# Mutating a nanobody against a DUF6527 family protein

The target is a DUF6527 family protein from Mycobacteriaceae.

Target sequence: MAAEVLADLSAGYDRLVDHGEGIETAWYPDGSVGVRHTCDRGEKRGTIICAPRLVLDEPGGHTIVNREPVTISPSVGCFDCGLHGFIQNGRWEPC

Starting nanobody, numbered sequentially along the chain: QVKLEESGGGLVQAGRSLRLSCAASEHISSLNAMGWFRQAPGKERESVAVIFISDGIISYADSVKGRFTISRDNAKKTLYLQMNSLKPEDTAVYYCAAKSGSRSGFKSWGQGTQVTVSS

A model of the two together, with the target as the first chain:
Amino acid sequence: MAAEVLADLSAGYDRLVDHGEGIETAWYPDGSVGVRHTCDRGEKRGTIICAPRLVLDEPGGHTIVNREPVTISPSVGCFDCGLHGFIQNGRWEPC
Amino acid sequence: QVKLEESGGGLVQAGRSLRLSCAASEHISSLNAMGWFRQAPGKERESVAVIFISDGIISYADSVKGRFTISRDNAKKTLYLQMNSLKPEDTAVYYCAAKSGSRSGFKSWGQGTQVTVSS
């Protein structure tokens, strides 16, 4: 929602990569990538995996600058909880 | 914590516009993010528009894209929400919120301002 139309990122991916601090990328057979995280509603009990899928390589969207190790531009944000940062060289860099 | 105070709400006919203001007790440039949230009766609070201060990235809820615009005036320490083409489903209490750190959530909240859109 904040960055892109949200999609269910719980299934259908080939692999799931952990970038630290609860931030993950889900990689799909068609080459698309989703970013998911534990939303701040996930404080302790009742953790919710908020799985915003970014529409990468679309006008006004995000691009995969490098696939391995992954770098995504621009910053990734979740406007529900305020998560914000960069996925650079396979690592989460909050900003 | 930054203190936030909303204003500009009211009763308005569908199709008309309102501008909400949020006065902050600190310079906006010292914050990590600010945004507008809303809560309709019987519903959970939802994000409407957020600006991430460090890089200026702005995100909107799909339901308001093209109609609402978030902006700021750093000199006045004020965040705005311009709400055009209002619809009855935009009726809600609107809250201003801020986060100060890159690893914190939205911890500062205003008291809210009521927006009621009549058809």

All structures and outcomes here are computed predictions, and none has been measured in an experiment.

## S54->D

What does a negative charge do at position 54 of the binder's CDR2?

Result: S54->D is predicted to be harmful. The serine only grazes target H84 and C95, and the aspartate variant cannot be placed reliably, so the contacts leave the cause open.

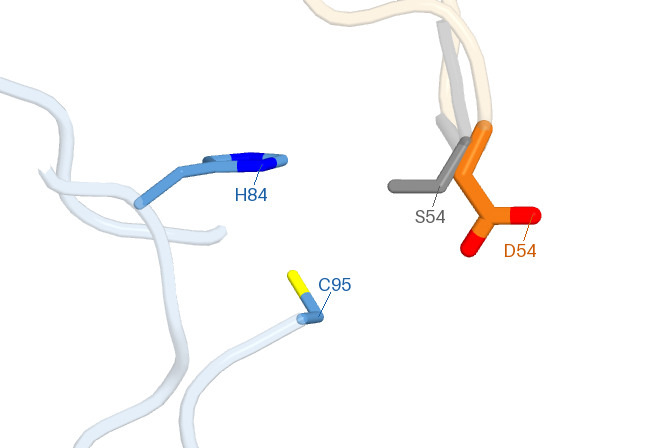
S54->D overlaid on the parent's pose, with the old side chain gray, the new one orange, and target H84 and C95 blue. Throughout, dashed lines are the polar contacts of just the one model drawn; the text counts only contacts that most of the models share.

## D55->E

Can glutamate stand in for aspartate in CDR2?

Result: The modelled interface deteriorates. Binder D55 hydrogen-bonds to target S75 and H84, whereas the variant has no dependable binding geometry. Glutamate keeps the charge but adds a methylene, suggesting that reach matters here.

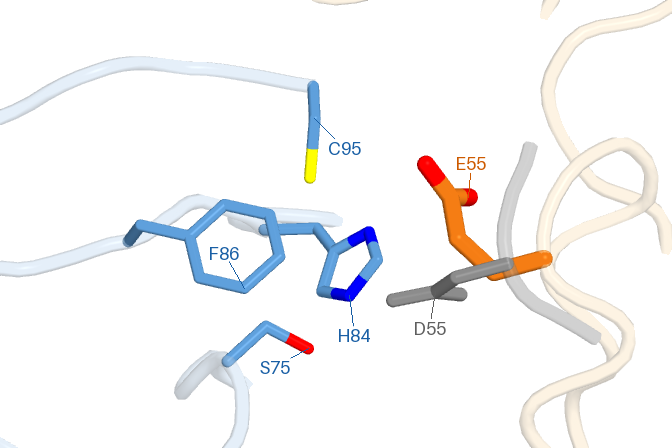
D55->E beside target S75, H84, F86 and C95.

## S54->R + I57->K + S59->G + F106->G

How do two positive charges and two glycines affect the binder?

Result: This variant is predicted to bind much more weakly, with no clear docking position. The glycines remove side chains that rest against the target: S59 against F79, and F106 against C81 and G82. Binder S54 and I57 make only glancing contacts. Lost packing is a plausible cause, but no mutation is isolated.

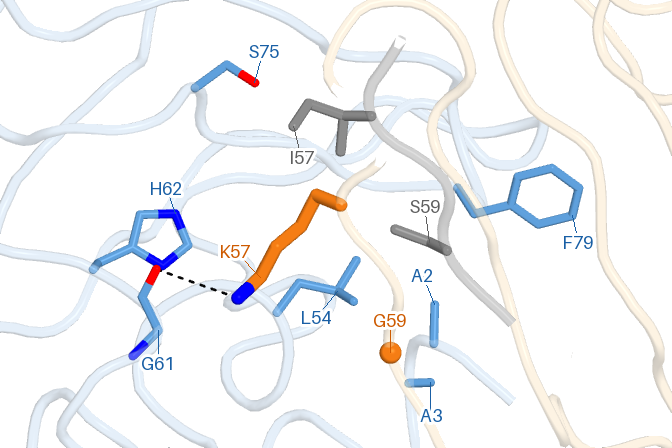
I57->K and S59->G, with target residues including H62, S75 and F79.

## S102->V

What happens when a CDR3 serine becomes valine?

Result: The modelled interface improves greatly, and this variant becomes the parent sequence. Both side chains lie against target P94 and C95, but valine's nonpolar branches probably suit the proline ring and cysteine better than a hydroxyl does. The gain comes even though binder R103 loses its packing against P94.

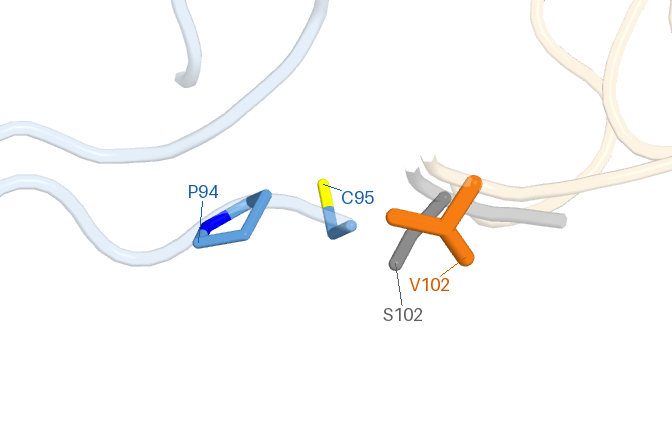
S102->V next to target P94 and C95.

## S54->L

How does leucine fare at binder position 54?

Result: Weaker binding is predicted, so the parent keeps serine. Leucine settles against target C95, where serine only brushes H84 and C95. The added contact does not explain the decline.

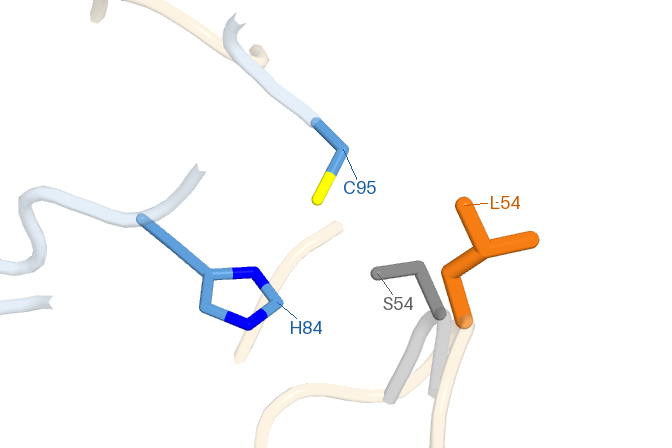
S54->L near target H84 and C95.

## S54->L + I58->T + S59->I + F106->W

What if that leucine comes with two more CDR2 mutations and a CDR3 tryptophan?

Result: The combination is predicted to be helpful, and all four mutations enter the parent sequence. Binder I59 keeps the contact with target F79 and adds G77. W106 still covers target C81 and G82 and gains a hydrogen bond to the F79 backbone, in keeping with the ring NH that phenylalanine lacks. Binder L54 meets target C95, binder F52 newly reaches target L83, and position 58 has no lasting contact before or after.

Since S54->L alone is unfavorable, I59 and W106 are plausible contributors, though neither is tested separately.

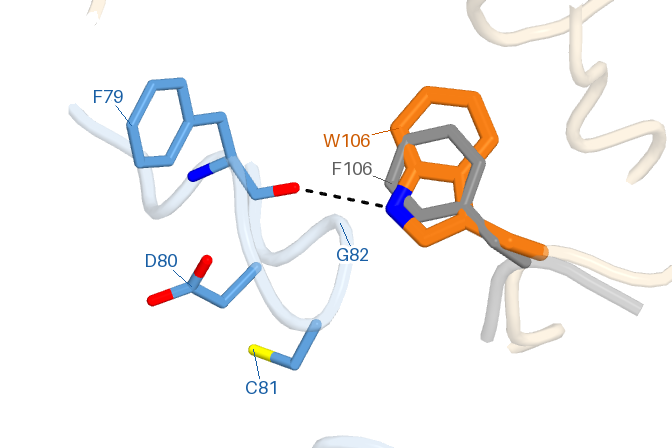
F106->W with target F79, D80, C81 and G82.

## N32->S + I59->V + R103->K + G105->F

What comes of three conservative mutations plus a phenylalanine in place of glycine?

Result: The modelled interface deteriorates sharply, leaving no trustworthy pose. In the parent, N32 hydrogen-bonds to the target's C95 backbone, I59 contacts target G77 and F79, and R103 forms a salt bridge with target E21. Shorter replacements may miss these partners, and bulk at G105, which skims target C81, may crowd the loop.

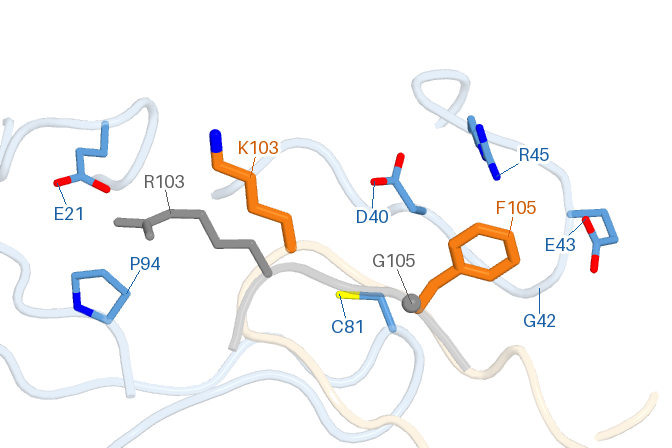
G105->F and R103->K amid target residues including E21, C81 and P94.

## D55->L + V102->M + R103->Y + W106->Y

How does the binder respond when two charged and two packing residues change together?

Result: The set is predicted to be very harmful, and no convincing complex forms. Leucine cannot reproduce D55's hydrogen bonds to target S75 and H84, nor tyrosine R103's salt bridge to target E21. The side chains facing target P94 and C81 also change, so blame cannot be assigned.

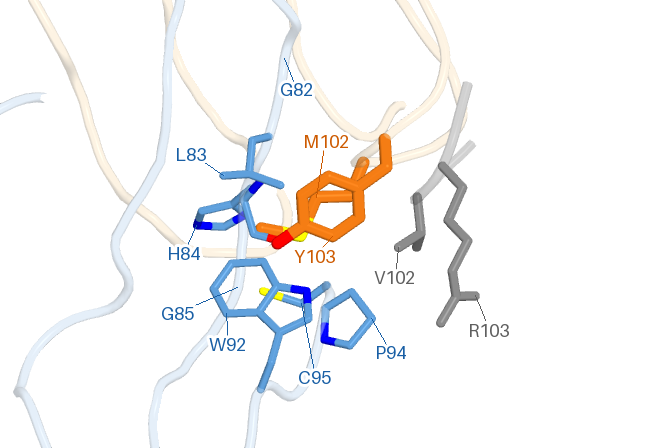
R103->Y and V102->M overlaid on the parent's pose, near target residues including H84, W92, P94 and C95.

## F52->T

Does threonine work in place of this CDR2 phenylalanine?

Result: The variant is predicted to bind far more weakly, and its placement is uncertain. The ring of binder F52 spans target G82, L83 and H84, a surface that small, polar threonine probably cannot cover.

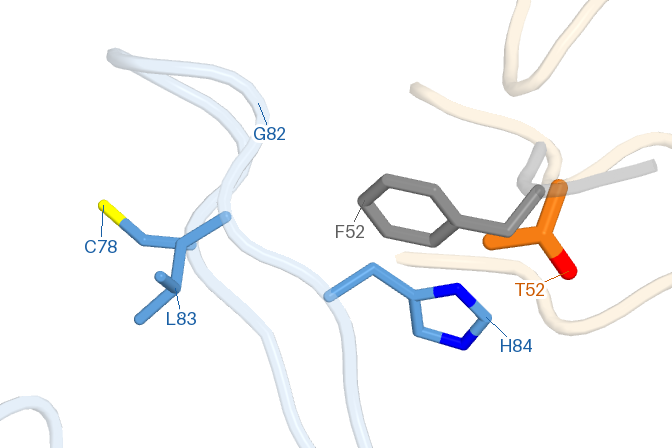
F52->T superimposed on the parent's pose, with target C78, G82, L83 and H84.

## F52->W + I59->S + V102->S + R103->Y

What about new aromatic residues at binder positions 52 and 103, with serine restored at 59 and 102?

Result: The modelled interface deteriorates severely, and no reliable arrangement emerges. The serines give up nonpolar bulk facing target F79 and P94, while tyrosine removes the charge paired with target E21. Whether tryptophan alone could replace F52 remains unknown.

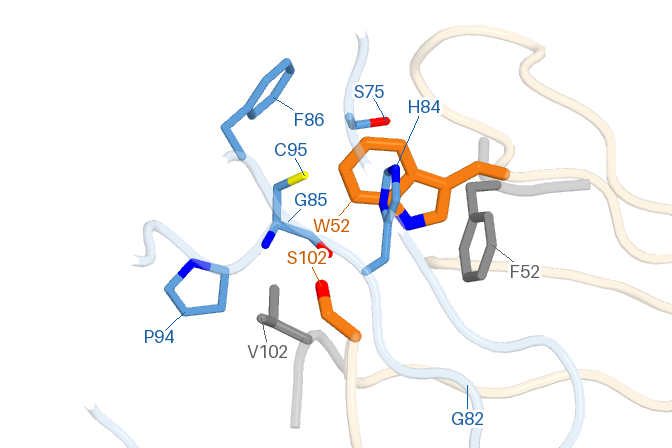
F52->W and V102->S overlaid on the parent's pose, with target residues including G82, H84, P94 and C95.

## V50->I

What difference does one extra carbon make at CDR2 position 50?

Result: V50->I is predicted to be strongly harmful. Valine sits against target F79, while the isoleucine variant finds no settled pose. Both are nonpolar and beta-branched, which points to limited space.

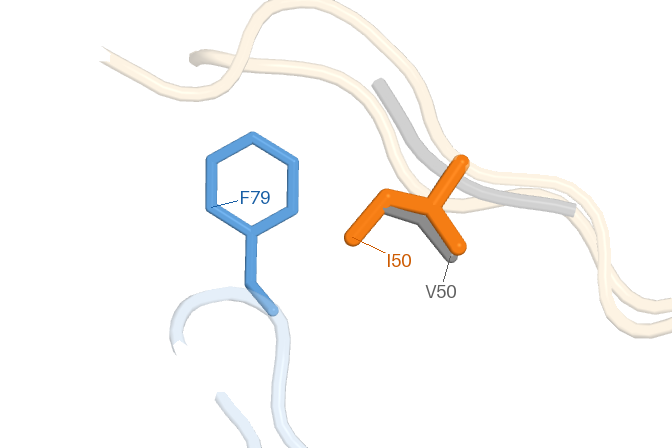
V50->I beside target F79.

## N32->F

Can an aromatic ring replace the asparagine in CDR1?

Result: Much weaker binding is predicted, without a well-defined complex. Binder N32 hydrogen-bonds to the backbone of target C95. Phenylalanine's side chain offers no such bond and may also be too bulky.

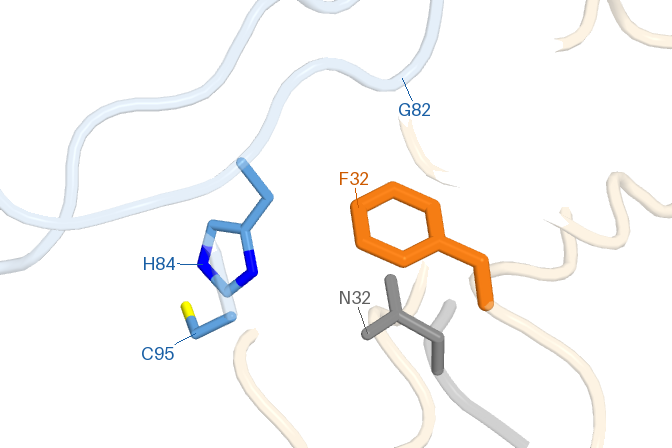
N32->F with target G82, H84 and C95.

## V102->S

What if binder position 102 alone returns to serine?

Result: The modelled interface deteriorates greatly. Without valine against target P94 and C95, this variant cannot be positioned with confidence. That agrees with the earlier S102->V gain and supports a nonpolar preference here.

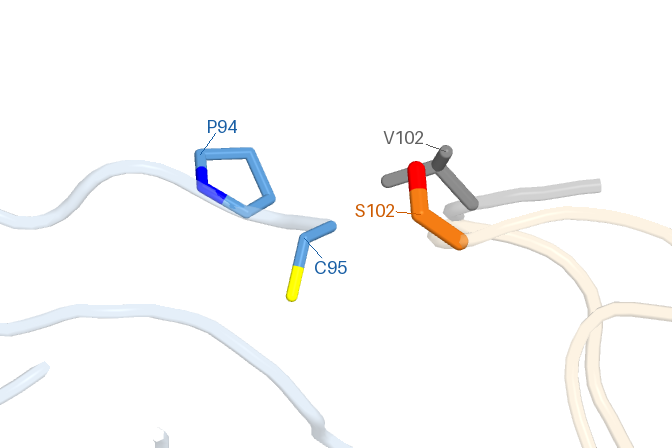
V102->S beside target P94 and C95.

## V50->L

Does leucine, with its different branching, suit binder position 50?

Result: This variant is predicted to bind much more weakly. No credible pose replaces the one with valine against target F79. As with isoleucine, extra volume is the likely problem.

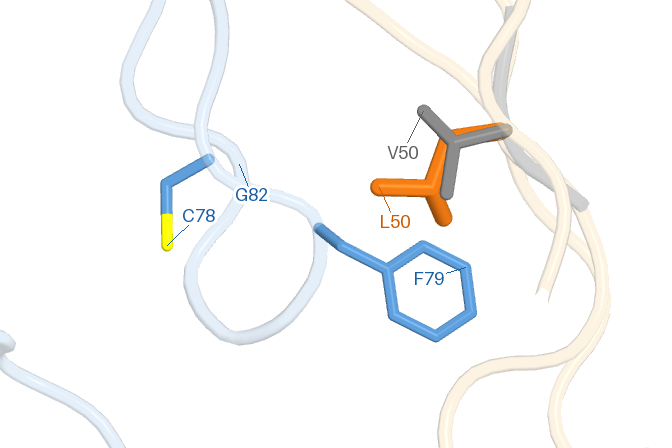
V50->L near target C78, F79 and G82.

## D55->F

How does phenylalanine compare with the CDR2 aspartate?

Result: It is predicted to be highly harmful, leaving the binding mode unresolved. The ring cannot supply aspartate's hydrogen bonds to target S75 and H84. Together with D55->E, this suggests a need for both polarity and short reach.

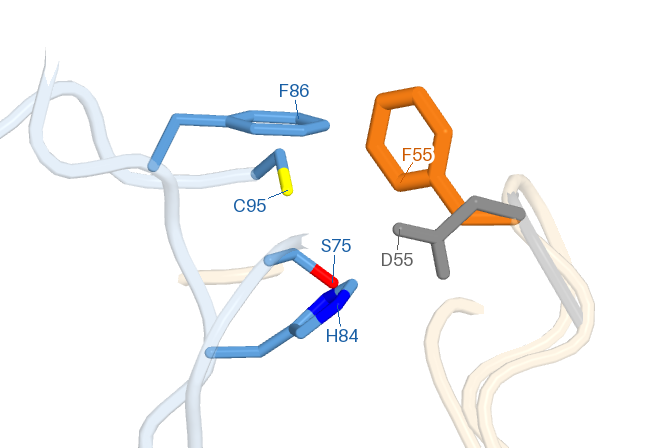
D55->F laid over the parent's pose, with target S75, H84, F86 and C95.

## V50->M

What does flexible methionine do at binder position 50?

Result: The modelled interface deteriorates drastically, and docking becomes uncertain. Like isoleucine and leucine, methionine is larger than valine, so the space beside target F79 appears tight whatever the side chain's shape.

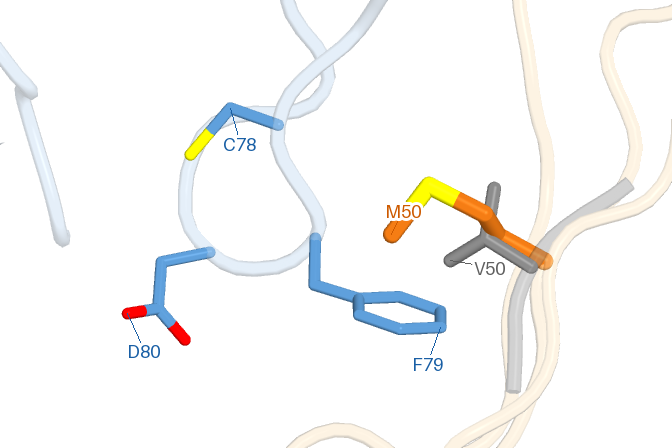
V50->M with target C78, F79 and D80.

## W106->I

Can an aliphatic side chain take over from the CDR3 tryptophan?

Result: W106->I is predicted to be very harmful, and yields no reliable complex. Tryptophan hydrogen-bonds to the target's F79 backbone and lies over C81 and G82. Isoleucine has neither a side-chain donor nor a flat face, and either loss could matter.

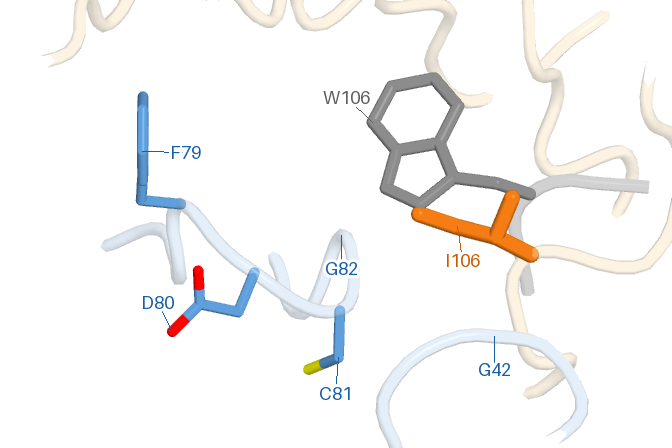
W106->I among target G42, F79, D80, C81 and G82.

## I57->L

What follows from swapping a CDR2 isoleucine for its isomer?

Result: The variant is predicted to bind more tightly, and the mutation is kept. In the parent, I57 leans on target P74, whereas leucine contacts V76 in a target strand. Moving the branch outward may fit that nonpolar spot better.

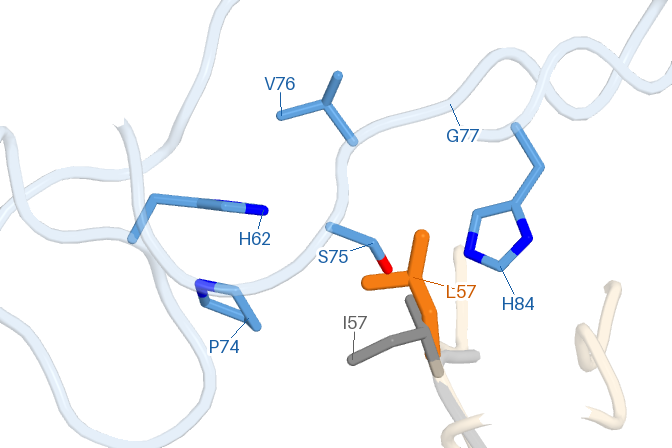
I57->L with target residues including P74, S75, V76 and G77.

## What this target wants from a binder

The best design overall carries S54->L + I57->L + I58->T + S59->I + S102->V + F106->W. Its interface is modelled with confidence, and it is predicted to bind far more tightly than the starting nanobody.

Final sequence: QVKLEESGGGLVQAGRSLRLSCAASEHISSLNAMGWFRQAPGKERESVAVIFILDGLTIYADSVKGRFTISRDNAKKTLYLQMNSLKPEDTAVYYCAAKSGVRSGWKSWGQGTQVTVSS

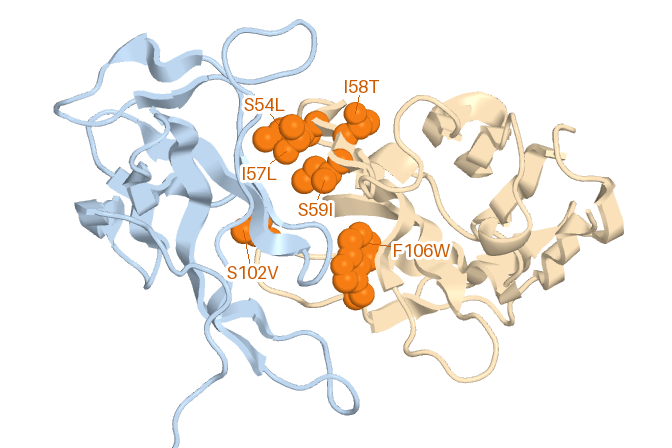
The final complex, with the target pale blue, the binder pale orange and side chains that differ from the start as orange spheres.

The predictions favor closely fitted packing around target F79, supplied by binder S47, V50, I59 and A61, with valine preferred at 50. They also favor valine at 102 against target P94 and C95, leucine at 57 against target V76, and broad rings at 52 and 106 over the target stretch from C81 to H84. L54, T58 and I59 are supported only as part of a combination.

The favored design keeps its polar links: a short acid at 55 for target S75 and H84, and N32 and W106 for the target backbone. It also retains R103's salt bridge to target E21 and the hydrogen bonds from S47 to target F79 and D80 and from K99 to target G82, though none of these three residues is tested alone.

The predictions argue against enlarging V50, lengthening D55 or making it nonpolar, putting a ring at 32, removing the rings at 52 or 106, restoring serine at 102, and introducing aspartate or leucine alone at 54.